Researcher: The target is the HEPN domain protein from Candidatus Parvarchaeota.

Target sequence: MERNEAADALEDARRWFDVSILAGEHGDYNIGLYSLEMSVEIALKGVLTKFGIAYPKVHDIIPLIVKLFDEKNGKLPNEFVENENLIIDTFRELLKRRGPAGYTFNSNIKIADLKGDFNTYSKAAEKIIKLCLKAIEN

Starting minibinder: MSYYSSVEDFANNVAEVFYYGMGDDDAEEYLEVVASQAKKRGISLSDIKKAAKKAIKNKENPEYSLSEEEFEELWEEFEELYNAL

In silico complex, binder last:
């Protein structure tokens, strides 16, 4: 059976998402948010791979996601295209929270204060991962 | 178009590659996309440069820092890509 890099990426994204949910169940919302960013980032990199868009080893691939929507619109599922703003906005917000979530121990941010963001973005991330699965199956 | 339209958006993406992506074979293609989008919207190179210097400081990493000399060398590459479009 030939390997599918996009499918492998989405499987890894799901593993990161599962870790984020476990972290949230334990009240570790800093780790939960960090893991949510990783899950969405890897899922989106999987979609870029499916459509032949190369990316450097960076976390913020938003310019390439914009390129994807600009150049591959007709090959993407309608549901994926319809959620362009959700995908980009959620990813941007998760990227912003990556630093504070990873370094809570030396910041003014209390872990408990991250609960609202974690609950909001875990729902968005789950939807985005499902959309990415549909995009690579197309 | 999506939310990708401000000076800060383009500056953050330039900073991202300068900070994380140096030496990556795909870095120039990424910067070309950023330059193309910024040029399409008429965003000033001067404004992006100023904001990118600020964005790099905000990405502070105890294990790595980008010198002003390194920034200017990389900026010259981005400027060349922008002007070639």
């Amino acid at each position: 059976m030939e390997r599918n890099e996009a499918a492998d990426a989405l499987e890894d994204a799901r593993r990161w998402f599962d870790v984020s949910i476990l972290a949230g169940e334990h009240g570790d919302y800093n780790i939960g948010l960090y893991s949510l960013e990783m899950s969405v980032e890897i899922a989106l990199k999987g979609v870029l791979t499916k459509f032949g868009i190369a990316y450097p080893k960076v976390h913020d691939i938003i310019p390439l996601i914009v390129k994807l929507f600009d150049e591959k619109n007709g090959k993407l599922p309608n549901e994926f295209v319809e959620n362009e703003n959700l995908i980009i906005d959620t990813f941007r917000e998760l990227l912003k929270r990556r630093g504070p979530a990873g370094y809570t121990f030396n910041s003014n941010i209390k872990i408990a204060d991250l609960k609202g963001d974690f609950n909001t973005y875990s729902k968005a991330a789950e939807k985005i991962i499902k959309l990415c699965l549909k995009a690579i199956e197309n | 178009m999506s939310y990708y339209s401000s000076v800060e958006d383009f500056a953050n993406n330039v900073a991202e590659v300068f900070y994380y992506g140096m030496g990556d074979d795909d870095a120039e293609e990424y910067l070309e996309v950023v330059a193309s989008q910024a040029k399409k919207r008429g965003i000033s190179l001067s404004d992006i440069k100023k904001a990118a210097k600020k964005a790099i400081k905000n990405k502070e990493n105890p294990e790595y820092s980008l010198s002003e000399e390194e920034f200017e060398e990389l900026w010259e590459e981005f400027e060349e890509l922008y002007n070639a479009l």

Modeller: All structures and outcomes here are computed predictions, plausible but never checked by measurement.

Researcher: The first round puts arginine in place of the binder's Glu16, which rests against target Val58 and Asp60 and hydrogen-bonds to the backbone of His59 and Asp60. What happens?

Modeller: The design ranks far lower, with no reliable placement on the target. Arginine probably cannot reproduce glutamate's fit against that loop, even with an acidic residue nearby. The starting design remains the parent sequence.

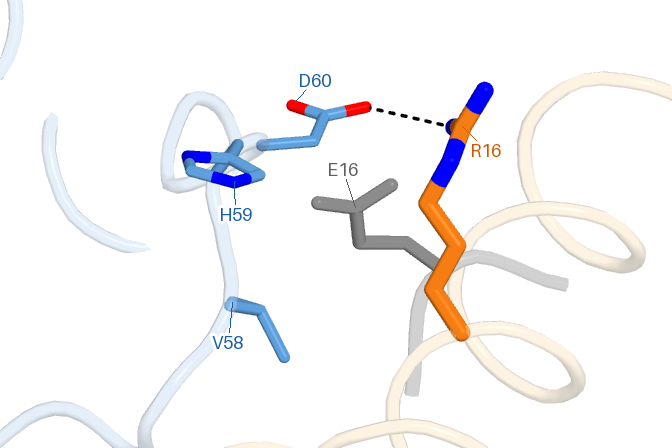
Arginine in place of Glu16 near target Val58, His59 and Asp60, with the old side chain gray, the new one orange and target residues blue. Only one of the repeated predictions is pictured each time, with dashes for its possible hydrogen bonds; some don't hold up in repeat predictions, and the text doesn't count them.

Researcher: What about glutamine in place of Asp9, which forms a salt bridge with target Arg92?

Modeller: Computed binding is essentially unchanged, so Asp9 stays. Glutamine only grazes target Ile62 and Arg92, while binder Tyr3 and Tyr4 lose contacts and Gln37 gains one. The salt bridge appears dispensable.

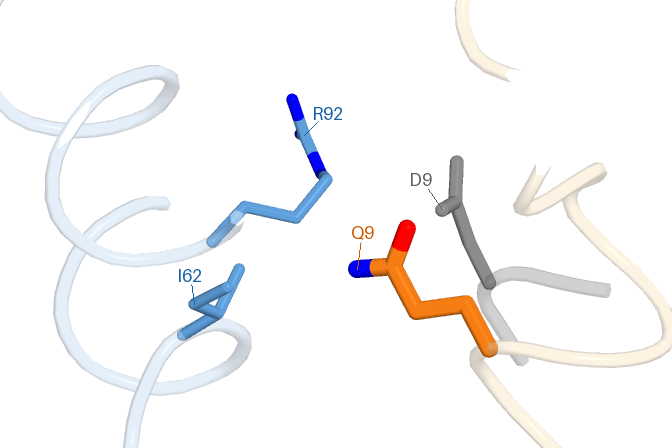
Glutamine in place of Asp9, with target Ile62 and Arg92.

Researcher: And lysine in place of the binder's Phe10, a first-helix residue without a steady target contact?

Modeller: That ranks higher and becomes the parent sequence. The lysine just brushes target Pro63, which binder Gln37 now meets and Tyr4 leaves. These small shifts don't clearly explain the gain.

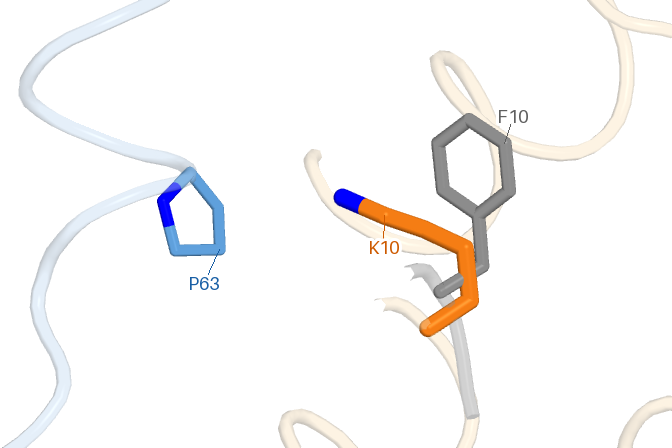
Lysine in place of Phe10, with target Pro63.

Researcher: Next is leucine in place of Ala15, in the same helix and also without a lasting target contact.

Modeller: It is predicted to stabilize the complex and is carried forward. Leucine stays off the target, but binder Pro62 and Glu63 now reach target Gly99 and Tyr103. Perhaps the larger hydrophobic side chain adjusts the binder's own packing.

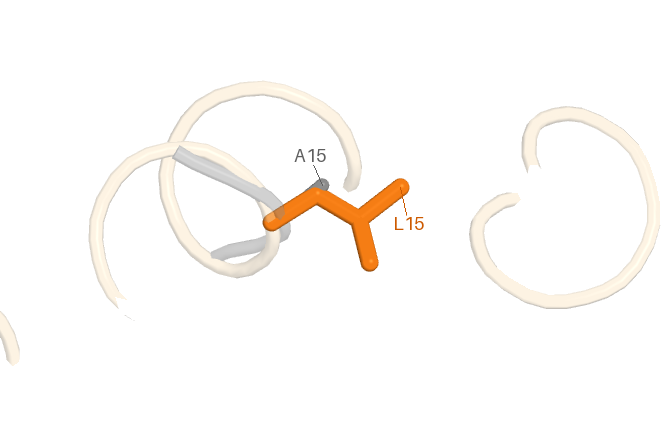
Leucine in place of Ala15, with no target residue close enough to draw.

Researcher: How about phenylalanine in place of Ser5, in the binder's opening loop, with lysine in place of Asn12, in its first helix? Neither original holds a target contact.

Modeller: Computed binding goes up, and both join the parent sequence. Neither new residue engages the target steadily, but binder Tyr3 gains a hydrogen bond to target Asp89, and binder Val33 leans against target Lys67. The effect looks indirect, and neither replacement can be credited alone.

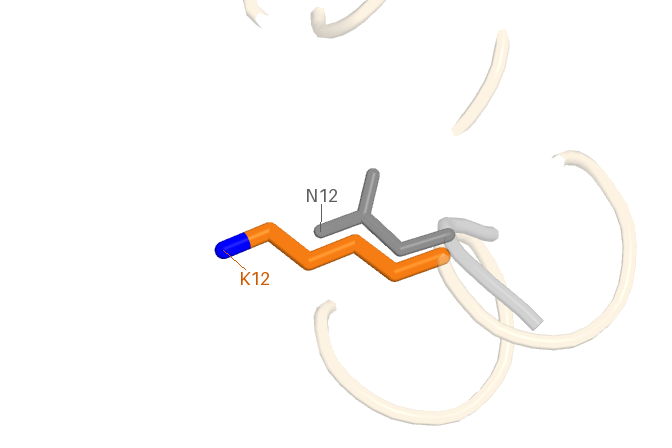
Lysine in place of Asn12, with no target residue within drawing range.

Researcher: In the binder's second helix, Asp26 lies against target Tyr55 and Pro56. What does asparagine in its place do?

Modeller: The ranking holds about level, and Asp26 is retained. Asparagine keeps both contacts and adds a hydrogen bond to the Tyr55 backbone. Shape may matter more than charge here.

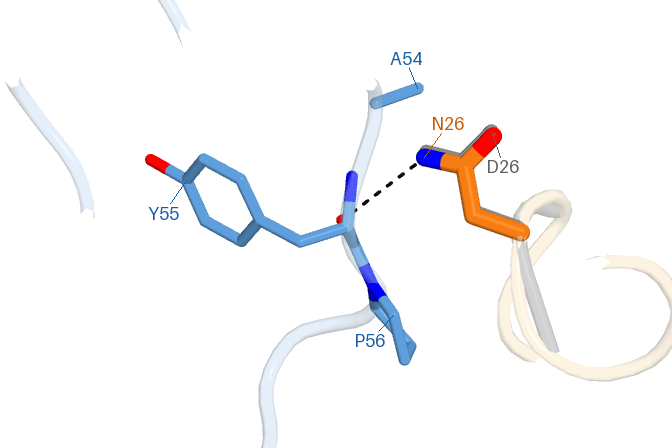
Asparagine in place of Asp26, with target Ala54, Tyr55 and Pro56.

Researcher: And aspartate in place of Glu63, a binder loop residue that skims target Arg98?

Modeller: Predicted stability hardly moves, so the parent sequence stands. Aspartate hydrogen-bonds to target Tyr103, while binder Glu16 loses its packing against target His59. The changes may offset each other, or this edge may contribute little.

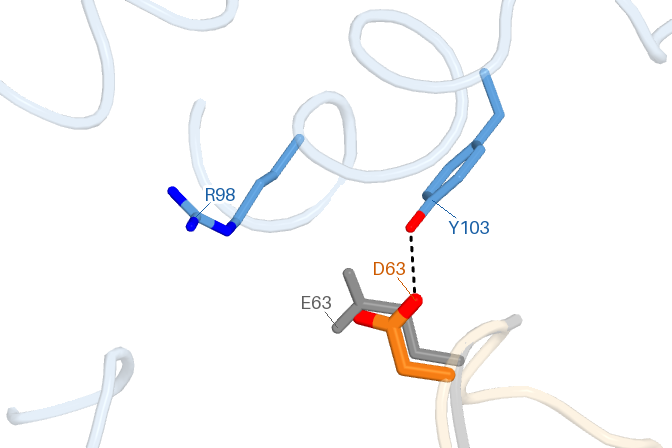
Aspartate in place of Glu63, with target Arg98 and Tyr103.

Researcher: This round pairs tyrosine in place of Val17 with arginine in place of Tyr30. Val17 grazes target Val58, while Tyr30 nestles against target Pro56, Pro63 and Leu64 and hydrogen-bonds to the Asp60 backbone.

Modeller: The pair ranks far lower and is dropped. No dependable bound arrangement emerges. A charge would plausibly suit that hydrophobic patch poorly, though crowding by the new tyrosine could also be responsible.

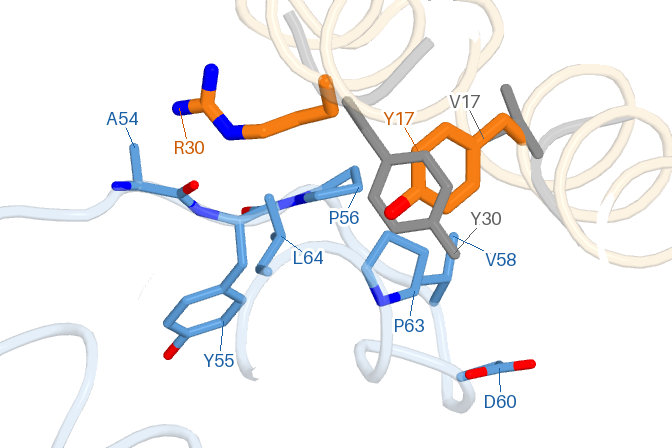
Arginine in place of Tyr30 and tyrosine in place of Val17, with target residues including Pro56, Val58, Asp60, Pro63 and Leu64.

Researcher: What about tryptophan in place of Gly21, with tyrosine in place of Val33? Gly21 lightly meets target Val58, and Val33 sits against target Pro63, Leu64 and Lys67.

Modeller: Computed binding goes down sharply, so neither is kept. Tryptophan reaches target Pro56, but tyrosine retains only Lys67. Binder Tyr20 also loses target Val58, and binder Asp24 loses its packing on Pro56. Either large ring could be disturbing a close fit.

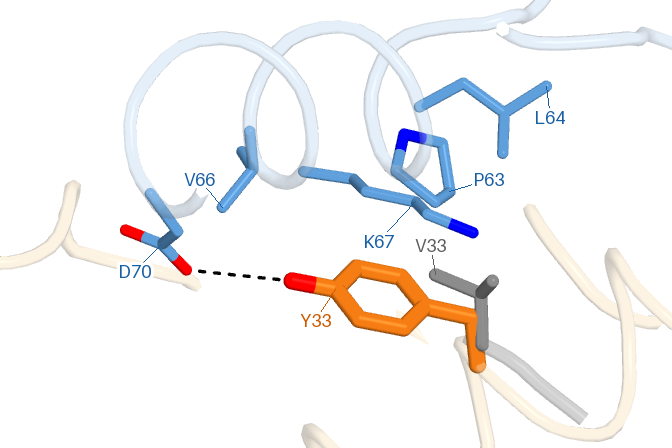
Tyrosine in place of Val33, with target Pro63, Leu64, Val66, Lys67 and Asp70.

Researcher: Next comes tryptophan in place of Asp24, a binder loop residue that touches target Pro56 and hydrogen-bonds to the Lys57 backbone.

Modeller: This is predicted to destabilize the complex, and Asp24 stays. Tryptophan finds no steady partner, and binder Glu29 loses its salt bridge with target Lys67. A small polar side chain probably suits this stretch of backbone better.

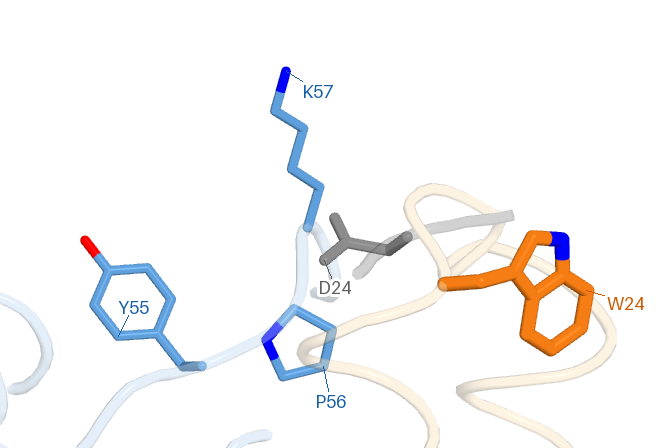
Tryptophan in place of Asp24, with target Tyr55, Pro56 and Lys57.

Researcher: And serine in place of the binder's Pro62, a loop residue with no persistent target contact in the parent sequence?

Modeller: The two rank about equally, and proline remains. Serine makes no steady contact either, although binder Glu16 no longer sits close to the like charge of target Asp60. Proline's rigidity seems unnecessary here.

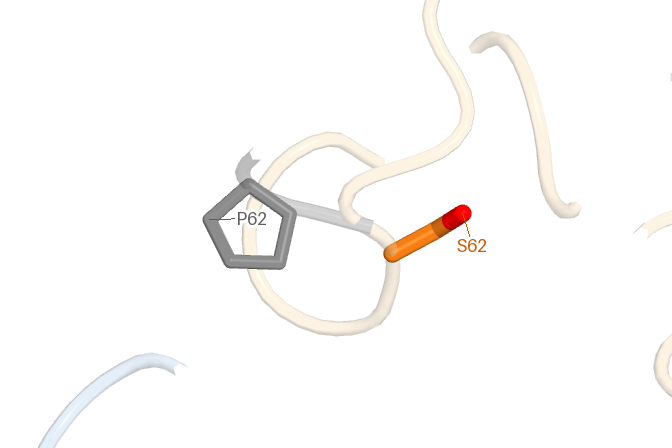
Serine in place of Pro62, with the old binder overlaid on the new pose and no target residue near enough to draw.

Researcher: How does tyrosine in place of Glu16 fare? The glutamate now touches target Val58, His59 and Asp60, hydrogen-bonding to the backbone of the last two despite Asp60's negative charge.

Modeller: It ranks far lower and is discarded. The backbone hydrogen bonds survive, but packing against His59 goes, and binder Tyr20 loses both Val58 and His59. The ring probably disrupts the fit of its neighbour, outweighing any relief from charge repulsion.

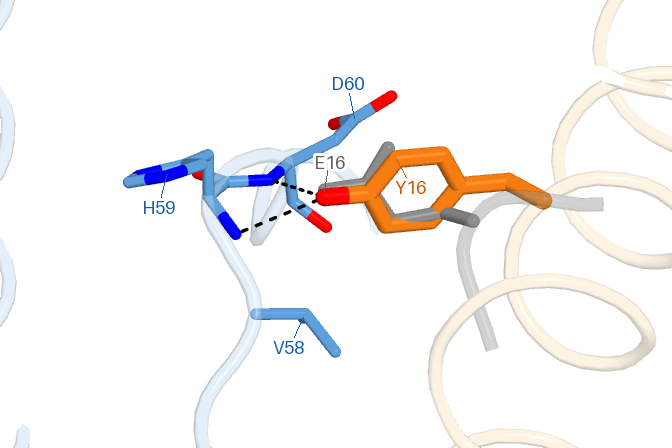
Tyrosine in place of Glu16, with target Val58, His59 and Asp60.

Researcher: What about histidine in place of that same Glu16, together with glycine in place of the binder's noncontacting Pro62?

Modeller: Computed binding goes down, leaving the parent sequence as it is. Histidine keeps the backbone bonds but loses packing against His59, and glycine makes no steady contact. Tyr20 again loses its partners, and binder Asn13 loses its hydrogen bond to target Asp60. The resemblance to the tyrosine round points toward histidine, but glycine may contribute.

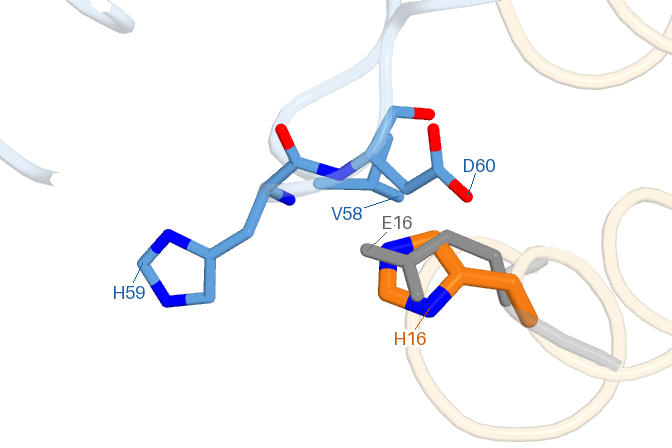
Histidine in place of Glu16, with target Val58, His59 and Asp60.

Researcher: Now phenylalanine goes in place of both Tyr3 and Tyr30. Tyr3 touches target Val66, Ile88, Asp89 and Arg92, hydrogen-bonding to the last two. Tyr30 covers the hydrophobic patch and bonds to the Asp60 backbone.

Modeller: The design ranks lower, so both tyrosines stay. Phe3 keeps only Ile88 and Arg92, and Phe30 keeps its packing, but neither makes hydrogen bonds. Binder Asn13 also loses its bond to Asp60, while Phe5 picks up target Val66. The missing hydroxyls likely matter, though their shares can't be separated.

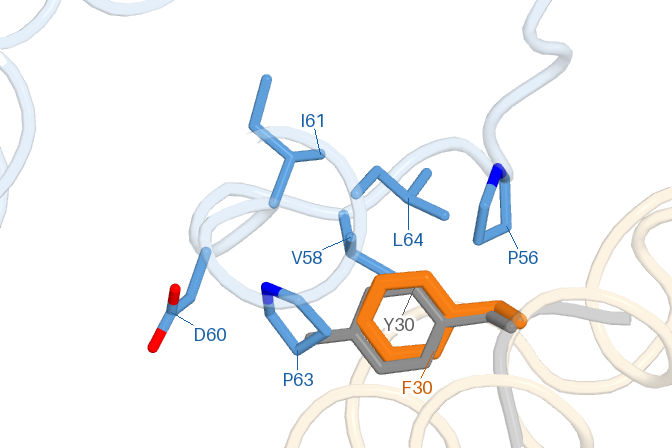
Phenylalanine in place of Tyr30, with target Pro56, Val58, Asp60, Ile61, Pro63 and Leu64.

Researcher: And aspartate in place of Asn13, with tryptophan in place of Tyr30? Asn13 hydrogen-bonds to target Asp60 and touches Pro63, both of which Tyr30 also contacts.

Modeller: Together they are predicted to destabilize the complex severely, and neither is adopted. The binder's position becomes uncertain. Aspartate could be repelled by Asp60, and tryptophan may be too bulky, but either might be the cause.

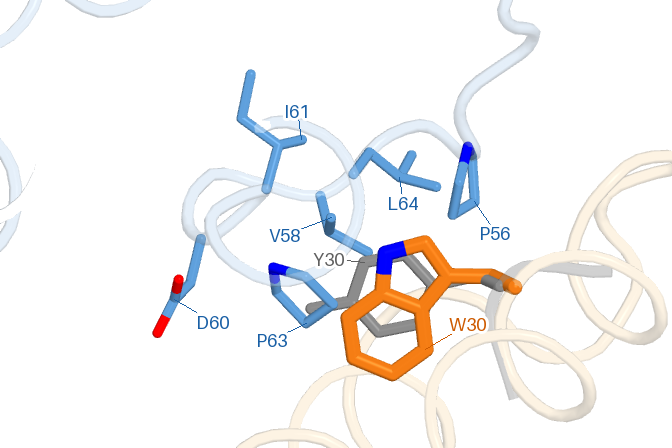
Tryptophan in place of Tyr30, with target Pro56, Val58, Asp60, Ile61, Pro63 and Leu64.

Researcher: What does aspartate in place of Glu16 do to that residue's hold on target Val58, His59 and Asp60?

Modeller: Computed binding goes down, and glutamate stays. Aspartate still touches Val58 and sits near Asp60's charge, but makes neither backbone hydrogen bond. Binder Tyr30 gains target Val58, while Val33 loses target Lys67. Aspartate seems too short, so this site probably needs glutamate's reach and slender shape together.

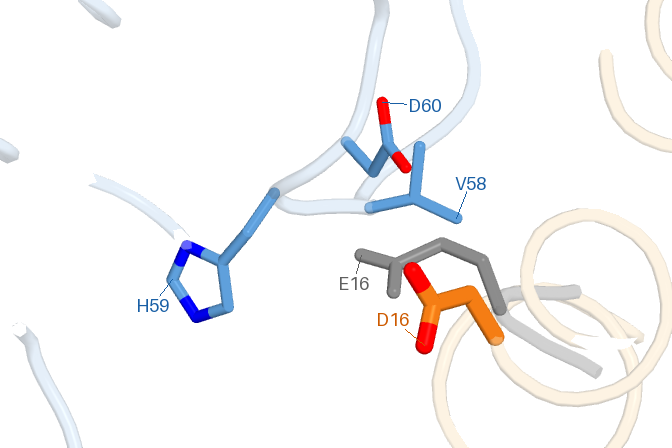
Aspartate in place of Glu16, with target Val58, His59 and Asp60.

Researcher: Which design is best overall?

Modeller: The one carrying Phe5, Lys10, Lys12 and Leu15. It ranks far higher than the start and has a confidently predicted interface, although none of those residues steadily contacts the target.

Final sequence: MSYYFSVEDKAKNVLEVFYYGMGDDDAEEYLEVVASQAKKRGISLSDIKKAAKKAIKNKENPEYSLSEEEFEELWEEFEELYNAL

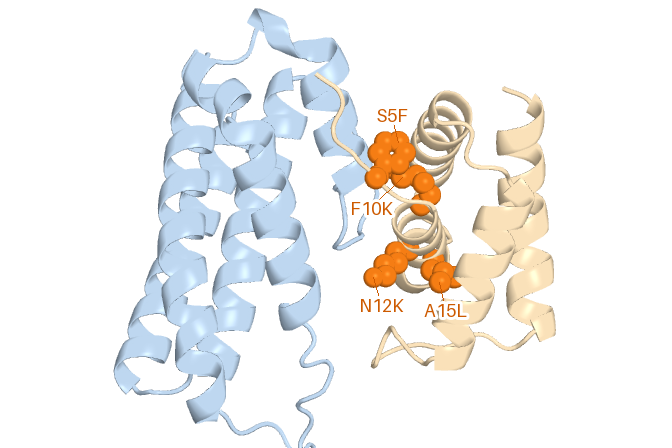
The final complex, with the target pale blue, the binder pale orange and side chains that differ from the start as orange spheres.

Researcher: So what does this target want from a binder?

Modeller: The predictions favor a close fit to the target's stretch from Tyr55 to Lys67. On the binder, that means glutamate at position 16 and a small polar residue at 24 for backbone hydrogen bonds, with Tyr20 against target Val58 and His59. Paired replacements suggest, less firmly, keeping tyrosine at 30 and compact valine at 33 against target Pro63 and Leu64, neutral asparagine at 13 beside target Asp60, and tyrosine at 3 to reach target Asp89 and Arg92.

Binder positions 9, 26, 62 and 63 tolerate the modest replacements tried, and the predicted gains come from positions with little or no target contact. The predictions argue against changing Glu16's length or shape, removing both tyrosine hydroxyls, or adding bulk or new charge to the closely fitted centre.